Tuning a nanobody against an ASCH domain protein

The target is an ASCH domain-containing protein from Candidatus Yanofskybacteria: MKRLNFVDEALIPIILGKKRITIRKYREGSHDVTFAQILRAEFPCGLGLLIRVTNTPDKTPLKMLSQDTLERDGYANHEEALADLKNFYPYLTMESDVIAISFEPLGYSISFEDQPLIDARDVAFPAW

The starting binder is a nanobody of 120 residues: QVQLQESGGGLVQAGGSLRLSCAASGSTSGIVNTGWYRQAPGKQRELLASILPFDETEYADSVKDRFTISRDNAKNTVYLQINSLKPEDTAVYYCNSVVMISYGVYRNYWGQGTQVTVSS

This is the structural model for those sequences.
Amino acid sequence: MKRLNFVDEALIPIILGKKRITIRKYREGSHDVTFAQILRAEFPCGLGLLIRVTNTPDKTPLKMLSQDTLERDGYANHEEALADLKNFYPYLTMESDVIAISFEPLGYSISFEDQPLIDARDVAFPAW
Amino acid sequence: QVQLQESGGGLVQAGGSLRLSCAASGSTSGIVNTGWYRQAPGKQRELLASILPFDETEYADSVKDRFTISRDNAKNTVYLQINSLKPEDTAVYYCNSVVMISYGVYRNYWGQGTQVTVSS
């Protein structure tokens, strides 16, 4: 199963449905995902979550991303997206190829590395 | 807070090799990128290599055939292997970690640097 890495801080927004798109520097072989493909979203803490790709991702220069795509990932404009993405990809420019992957979580399926997946609906959340 | 400590610099003959180390301590779980930079006297600091979460790497074109960045997560240490050294590689080498302190909010932490001197 293909894996897609996220920062730990993205886990809760993904579970809550607030994060449904990710913009990555395009890397041949790593981002060749297709519509309806099931991926494992992986987090440094060791947790994983099953997600389904909901678009047909294609590589695109950063400057050519649609305003709608930028806003879905929380950016007001291309300059804001570039500044944020350069924290991960210091050589990125407006001309660099990126790929926007839209996705949805498959229920609350949470698992640890190399363990059977569990449906998060079967896990009691702590009260707070 | 993250503290970075470089080591492994020194004097080396041209054609030689060094392995630089950048040991991270403190709240290291938020690190999203660690990079090696160098600065020669009178020159601008330049990024040489970076390593992303899950060991994705990027290199400056000028060094990608001689330098290798890697990470040992058990030691919280990022390495830069620098081979086939030339006198023009003489510089202070710095590591930098970019840390996400909250979603979409970043801070940069720098080490104090380690001197590399390449004799002809």
């Amino acid at each position: 199963m293909k894996r897609l890495n996220f920062v730990d801080e993205a886990l809760i927004p993904i579970i809550l449905g607030k994060k449904r798109i990710t913009i990555r520097k395009y890397r041949e072989g790593s981002h060749d995902v297709t519509f309806a493909q099931i991926l494992r979203a992986e987090f440094p803490c060791g947790l994983g979550l099953l997600i389904r790709v909901t678009n047909t991702p294609d590589k695109t220069p950063l400057k050519m991303l649609s305003q709608d795509t930028l806003e879905r990932d929380g950016y007001a404009n291309h300059e804001e997206a570039l500044a944020d993405l350069k924290n991960f990809y210091p050589y990125l420019t407006m001309e660099s190829d990126v790929i926007a992957i839209s996705f949805e979580p498959l229920g609350y399926s949470i698992s640890f590395e190399d363990q059977p997946l569990i449906d998060a609906r079967d896990v009691a959340f702590p009260a707070w | 807070q993250v503290q970075l400590q470089e080591s492994g610099g020194g004097l080396v003959q041209a054609g030689g090799s060094l392995r630089l180390s950048c040991a991270a301590s403190g709240s290291t779980s938020g690190i999203v990128n660690t990079g090696w930079y160098r600065q020669a006297p009178g020159k601008q600091r330049e990024l040489l290599a970076s390593i992303l979460p899950f060991d994705e790497t990027e290199y400056a074109d000028s060094v990608k055939d001689r330098f290798t960045i890697s990470r040992d997560n058990a030691k919280n240490t990022v390495y830069l292997q620098i081979n086939s050294l030339k006198p023009e590689d003489t510089a202070v080498y710095y590591c930098n970690s970019v840390v996400m302190i909250s979603y979409g909010v970043y801070r940069n932490y720098w080490g104090q640097g380690t001197q590399v001197t390449v004799s002809s």

The site centres on the target's helical residues D84, N87 and F88 and the loop that follows, Y89, P90 and Y91. Target K25 and R27 offer positive charge to the nanobody's second binding loop, CDR2, while target V7 and E9 meet CDR3. Numbering runs sequentially along each chain, rather than by an antibody scheme. All structures and binding effects here are computed, and none is measured. Each variant is built from and compared with the current lead, initially the starting nanobody.

What does F to L at position 54 do? In CDR2, the binder's phenylalanine rests against target N5.

Prediction: The mutation is expected to impair binding and is dropped. Leucine still meets N5, but binder Y103 loses contact with target A10. A broad aromatic ring may fill this spot better than a smaller, branched side chain.

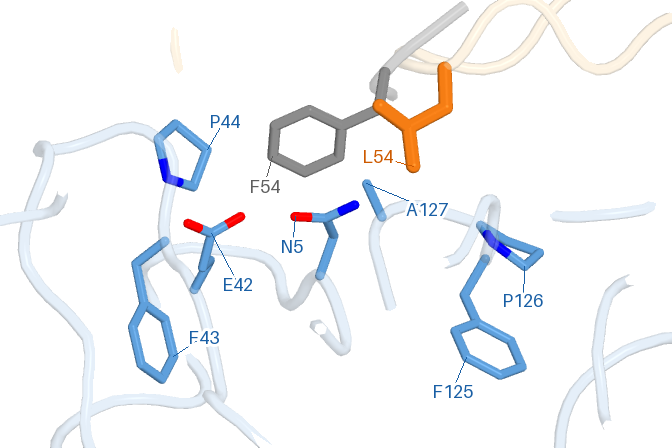
F to L at position 54 near target N5, F43 and P44, with the old side chain gray, the new one orange and target residues blue. In every panel, a dashed line is a polar contact in that particular model; the text follows the consensus of the predictions, so the two can differ.

How about Y to F at position 106? This CDR3 tyrosine lies against target D84, N87 and F88 and hydrogen bonds to D84.

Prediction: Removing the hydroxyl is predicted to be damaging, so tyrosine stays. The ring keeps N87 and F88 but loses D84, and binder N33 and M100 lose their contacts with F88. The hydroxyl's bond to the carboxylate probably helps seat the loop.

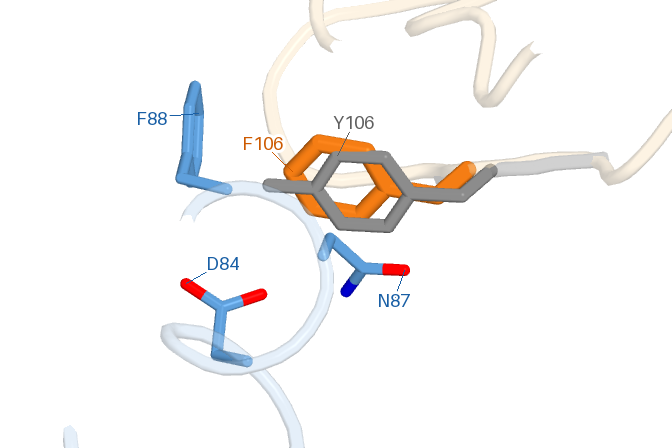
Y to F at position 106, beside target D84, N87 and F88.

What happens with L to F at position 52? The CDR2 leucine nestles against target F88 and Y89.

Prediction: This is predicted to be severely damaging, and the lead is unchanged. No reliable bound arrangement emerges, leaving no new contacts to interpret. One possibility is that the rigid ring needs more room than the two target aromatics allow.

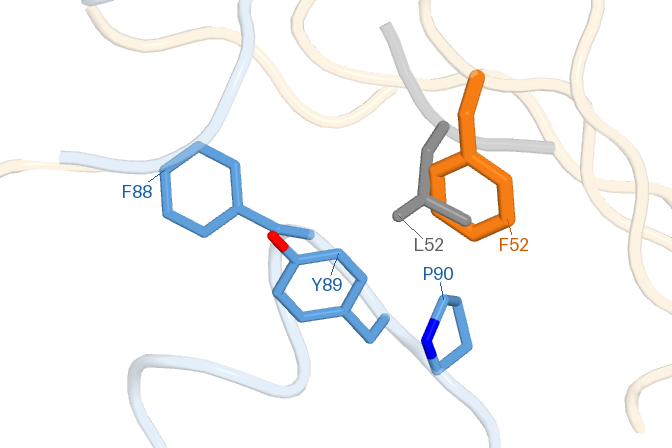
L to F at position 52, with target F88, Y89 and P90.

What follows from P to M at position 53? This CDR2 proline has no consistent contact with the target.

Prediction: Methionine is predicted to improve binding, and the variant becomes the current lead. The new side chain reaches target V7. Covering that hydrophobic residue may account for the gain, though removing proline also frees the backbone.

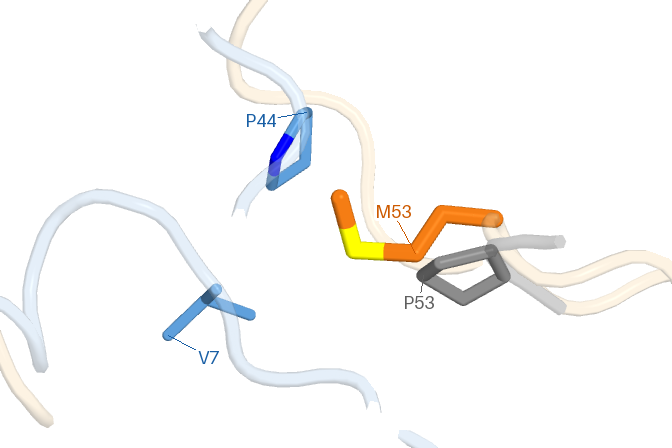
P to M at position 53, near target V7 and P44.

And M to I at position 53? The methionine being replaced leans on target V7.

Prediction: The mutation is predicted to be advantageous, so isoleucine is carried forward. It only grazes target P44, but binder F54 now meets target V7, and binder Y103 meets target P13. The stiffer, branched side chain may help by positioning its neighbours, since its own contact explains little.

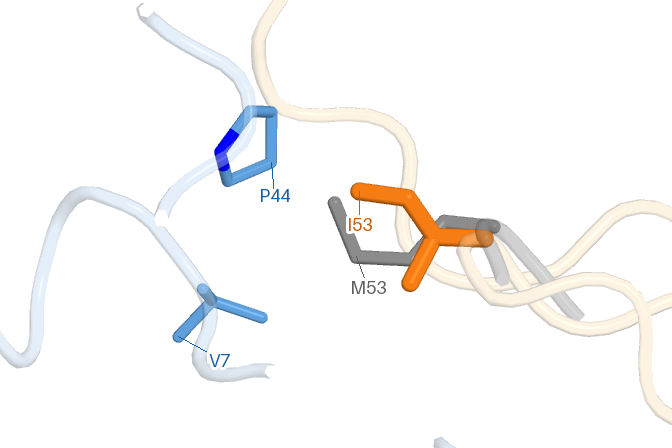
M to I at position 53, near target V7 and P44.

What is the effect of E to L at position 58? The CDR2 glutamate forms a salt bridge with target K25 and touches target Y91.

Prediction: Leucine is predicted to impair binding greatly and is not kept. It contacts target K25, Y89 and Y91, and binder L52 gains target Y89, while binder F54 loses target V7. The salt bridge is gone, suggesting that hydrophobic contact is a poor substitute for a charged partner to the lysine.

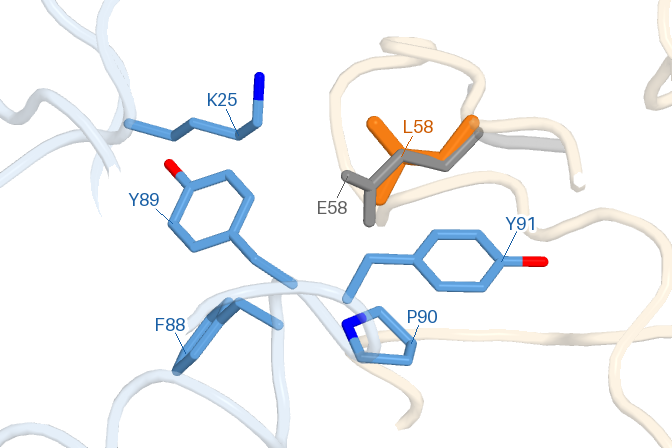
E to L at position 58, among target K25, Y89 and Y91.

What if CDR3 takes V to P at position 98, I to E at position 101 and N to D at position 108? The valine touches target N87, while the other two lack a regular partner on the target.

Prediction: The combination is predicted to be damaging and is set aside. Proline retains N87, and neither acid engages the target. Binder V32 gains target N87, and binder L48 adds a backbone hydrogen bond to target Y91. These contacts do not explain the decline, and no single mutation can be blamed.

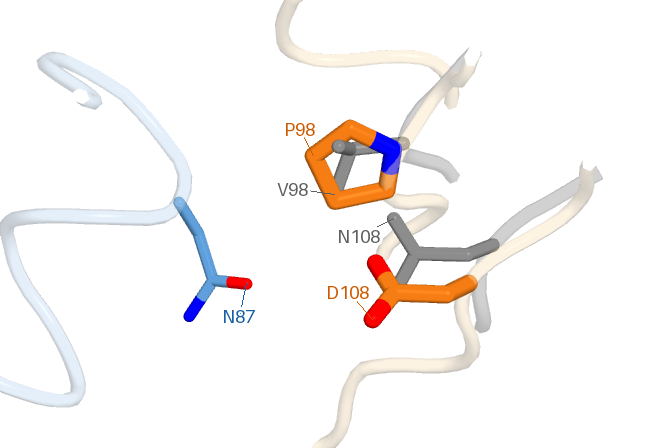
V to P at position 98 and N to D at position 108, with target N87.

What comes of G to R at position 30, L to N at position 52 and E to D at position 56? The CDR1 glycine just brushes target E9, the leucine rests on target F88, and the CDR2 glutamate forms salt bridges with target K25 and R27.

Prediction: Together they are predicted to improve binding, and all three enter the current lead. Arginine forms a salt bridge with E9. Asparagine stays against F88 and hydrogen bonds to its backbone. Aspartate trades the old salt bridges for hydrogen bonds to target H31 and Y89. Nearby, binder I53 gains target V7 and a backbone hydrogen bond to target N5, although binder F54 and M100 give up some packing. Better matched polar groups plausibly drive the gain, but the credit belongs to the set.

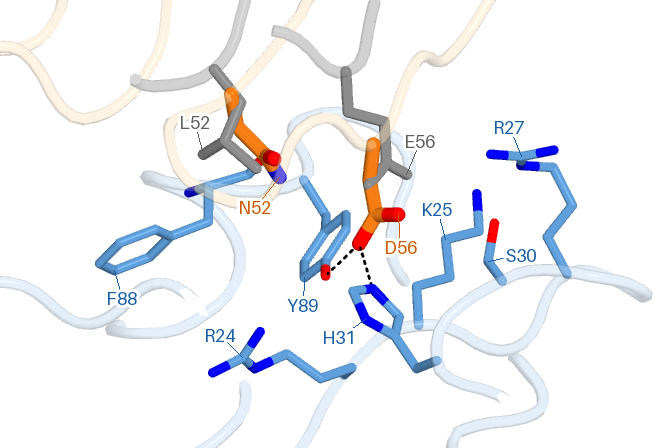
E to D at position 56 and L to N at position 52, with target K25, R27, H31, F88 and Y89.

How does the binder respond to R to H at position 30, I to G at position 53 and Y to K at position 106? The arginine pairs with target E9. The isoleucine bonds to target N5 through its backbone and touches target V7, P44 and F88, while the tyrosine spans target D84, N87 and F88.

Prediction: This variant is predicted to be highly damaging, and the lead stands. Histidine hydrogen bonds to E9, glycine merely skims N5, and lysine forms a salt bridge with D84 while keeping N87 and F88. The new charge pair apparently cannot offset the combined loss of the E9 salt bridge, the isoleucine's packing and the aromatic ring.

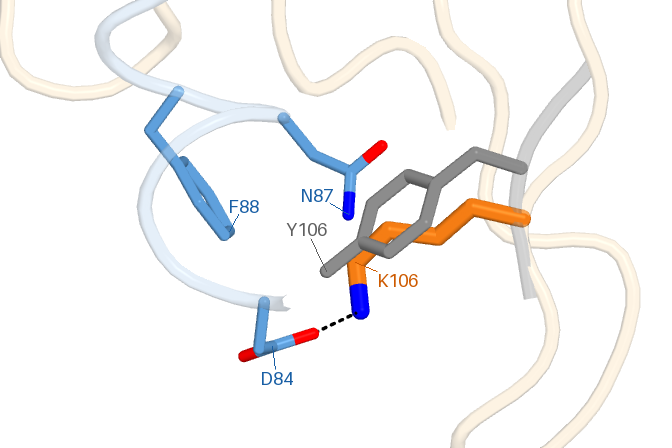
Y to K at position 106, beside target D84, N87 and F88.

What about V to W at position 32? This CDR1 valine sits against target F88.

Prediction: Tryptophan is predicted to impair binding sharply, so valine remains. The larger ring reaches target V7 and E9 as well as F88. Contacts shift elsewhere too: among other changes, binder F54 loses target Y89, and binder E58 loses its hydrogen bond to the backbone of target Y91. The bulk may push CDR2 out of its preferred fit.

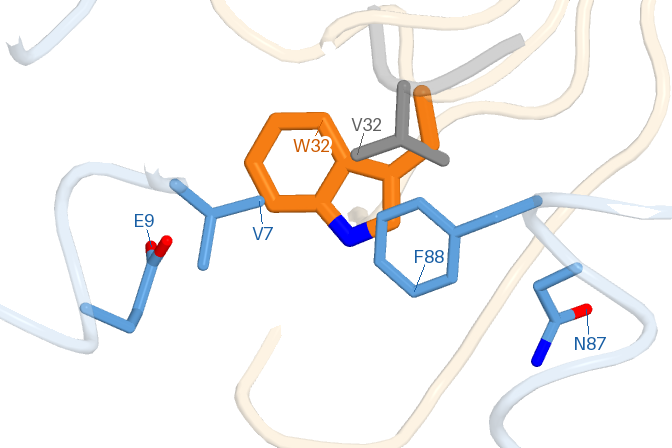
V to W at position 32, with target V7, E9, N87 and F88.

How does D to Q at position 56 fare? The aspartate touches and hydrogen bonds to both H31 and Y89 on the target.

Prediction: The swap is predicted to be damaging and is left behind. Glutamine keeps Y89 and bonds to the backbone of target K25, but loses H31. A short acidic side chain seems better placed to join the histidine and tyrosine.

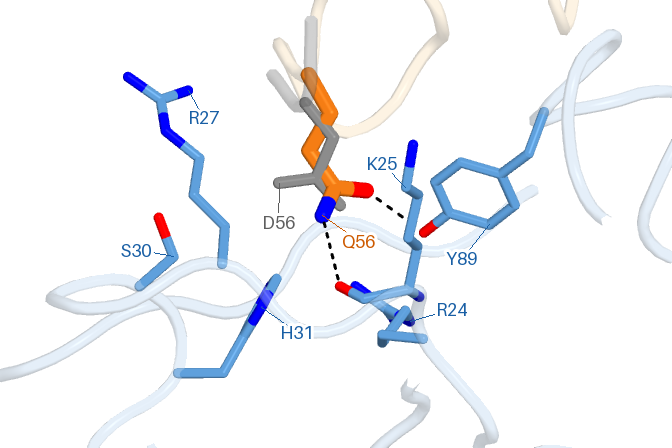
D to Q at position 56, among target K25, H31 and Y89.

What results from R to G at position 30, D to E at position 56 and V to P at position 98? On the target, the arginine pairs with E9, the aspartate bonds to H31 and Y89, and the valine meets N87.

Prediction: The trio is expected to impair binding and is not adopted. Glycine loses E9, glutamate keeps both hydrogen bonds but no longer lies against H31, and proline retains N87. Binder I53 also loses target N5 and V7. Since binder N52 is still present, it does not appear to secure those contacts by itself.

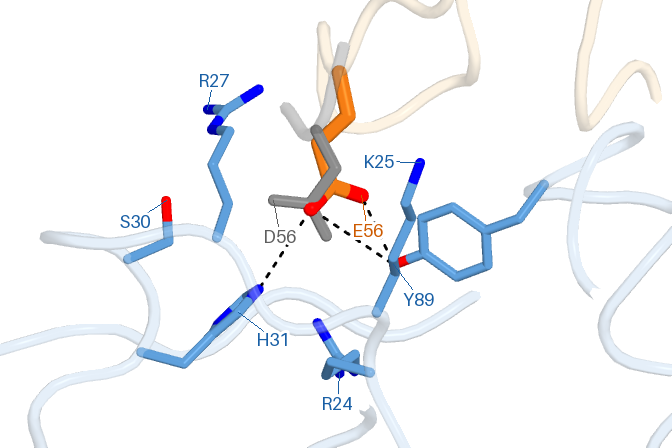
D to E at position 56, near target K25, R27, H31 and Y89.

What do S to V at position 50, E to F at position 58 and Y to S at position 106 bring? The CDR2 serine touches target P90. The glutamate pairs with target K25, touches target Y89 and bonds to the backbone of target Y91, while the tyrosine covers target D84, N87 and F88.

Prediction: These mutations are predicted to be very damaging, and none is kept. Valine holds P90, but phenylalanine retains only Y91, and the new serine only a hydrogen bond to N87. Binder framework residue L47 loses its P90 contact and its bond to Y91. The variant probably loosens both ends of the central patch.

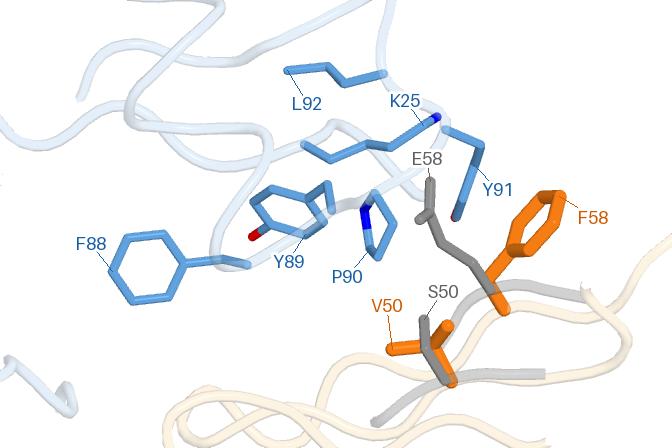
E to F at position 58 and S to V at position 50, with target K25, P90 and Y91.

Where do N to W at position 33, D to S at position 55 and E to Y at position 58 take the design? The CDR1 asparagine touches target F88, the CDR2 aspartate grazes target N5 and R27, and the glutamate engages target K25, Y89 and Y91.

Prediction: The set is predicted to impair binding severely, leaving the lead as it is. Tryptophan covers target F88 and P90, serine brushes N5, and tyrosine meets only Y91. Binder L47 and S50 lose P90, and L47 loses its bond to Y91. The missing K25 salt bridge is a likely contributor, as with the leucine and phenylalanine replacements.

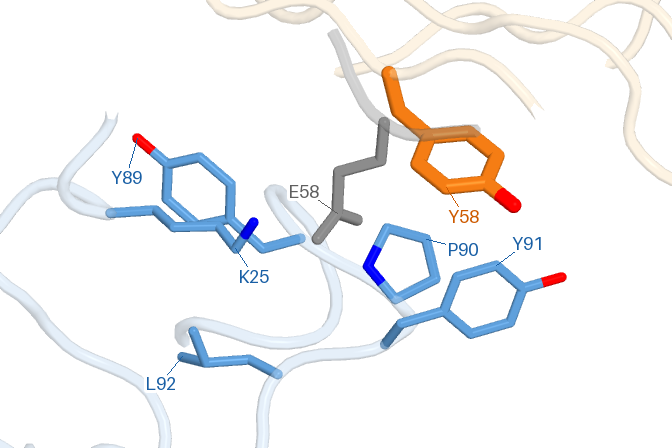
E to Y at position 58, with target K25, Y89, P90 and Y91.

What does G to R at position 104 change? This CDR3 glycine makes only glancing contact with target D84.

Prediction: Arginine is predicted to be tolerated, with essentially no change, so the lead keeps glycine. The new residue forms salt bridges with target D73 and D84 and hydrogen bonds to target Y75 and the D73 backbone. It also approaches the positive charge of target K19. That repulsion, plus the cost of ordering a long side chain, may cancel the gains.

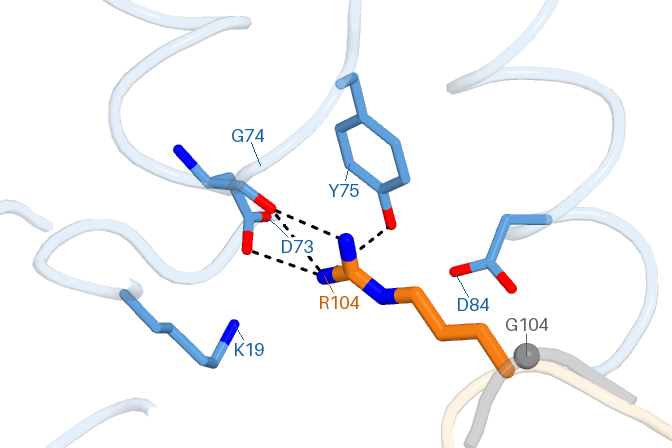
G to R at position 104, among target K19, D73, Y75 and D84.

What happens with R to G at position 30, I to R at position 53 and D to E at position 56? On the target, the outgoing arginine pairs with E9, the isoleucine meets N5, V7, P44 and F88, and the aspartate bonds to H31 and Y89.

Prediction: The variant is predicted to be damaging and is dropped. Glycine loses E9, the new arginine touches only V7, and glutamate keeps its hydrogen bonds but not the packing against H31. Binder N33 and F54 also lose target F88 and Y89, respectively. These losses may add up, though their shares cannot be separated.

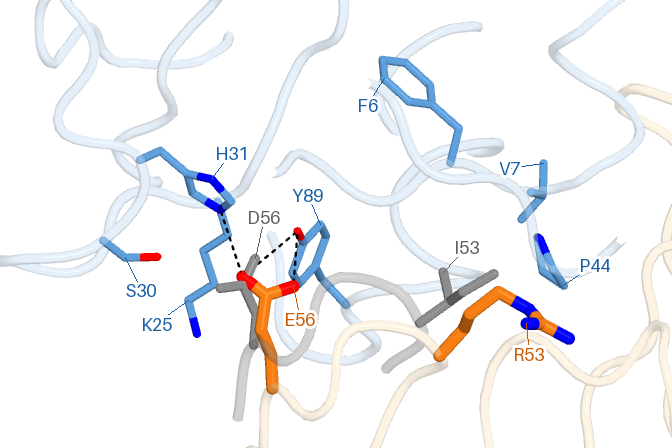
D to E at position 56 and I to R at position 53, with target V7, H31, P44 and Y89.

The best design overall carries G to R at position 30, L to N at position 52, P to I at position 53 and E to D at position 56. It is predicted to bind far better than the starting nanobody, and its interface is modelled with confidence.

Its sequence is: QVQLQESGGGLVQAGGSLRLSCAASGSTSRIVNTGWYRQAPGKQRELLASINIFDDTEYADSVKDRFTISRDNAKNTVYLQINSLKPEDTAVYYCNSVVMISYGVYRNYWGQGTQVTVSS

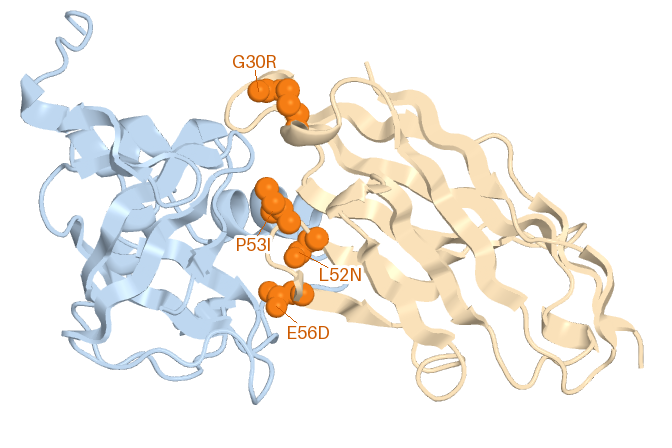
The whole final complex, with the target pale blue, the binder pale orange and the side chains that differ from the start as orange spheres.

For this target, the predictions favor a binder that surrounds target F88, Y89, P90 and Y91 with closely fitting side chains and anchors them with polar bonds. The clearest preference is glutamate at binder position 58, facing target K25, since every variant that replaces it fares much worse. Single mutations also support tyrosine at 106 for target D84, phenylalanine at 54, aspartate at 56 for target H31 and Y89, and isoleucine at 53 beside target V7 and P44. Arginine at 30, facing target E9, and asparagine at 52, bonding to the F88 backbone, are favored as part of a group.

The predictions argue against large aromatics at binder positions 32 and 52, and against trading the K25 salt bridge for hydrophobic surface. Extra contacts alone are a poor guide, as tryptophan at 32 and arginine at 104 show. The favored side chain suits the local space and charge while leaving its neighbours' key bonds in place.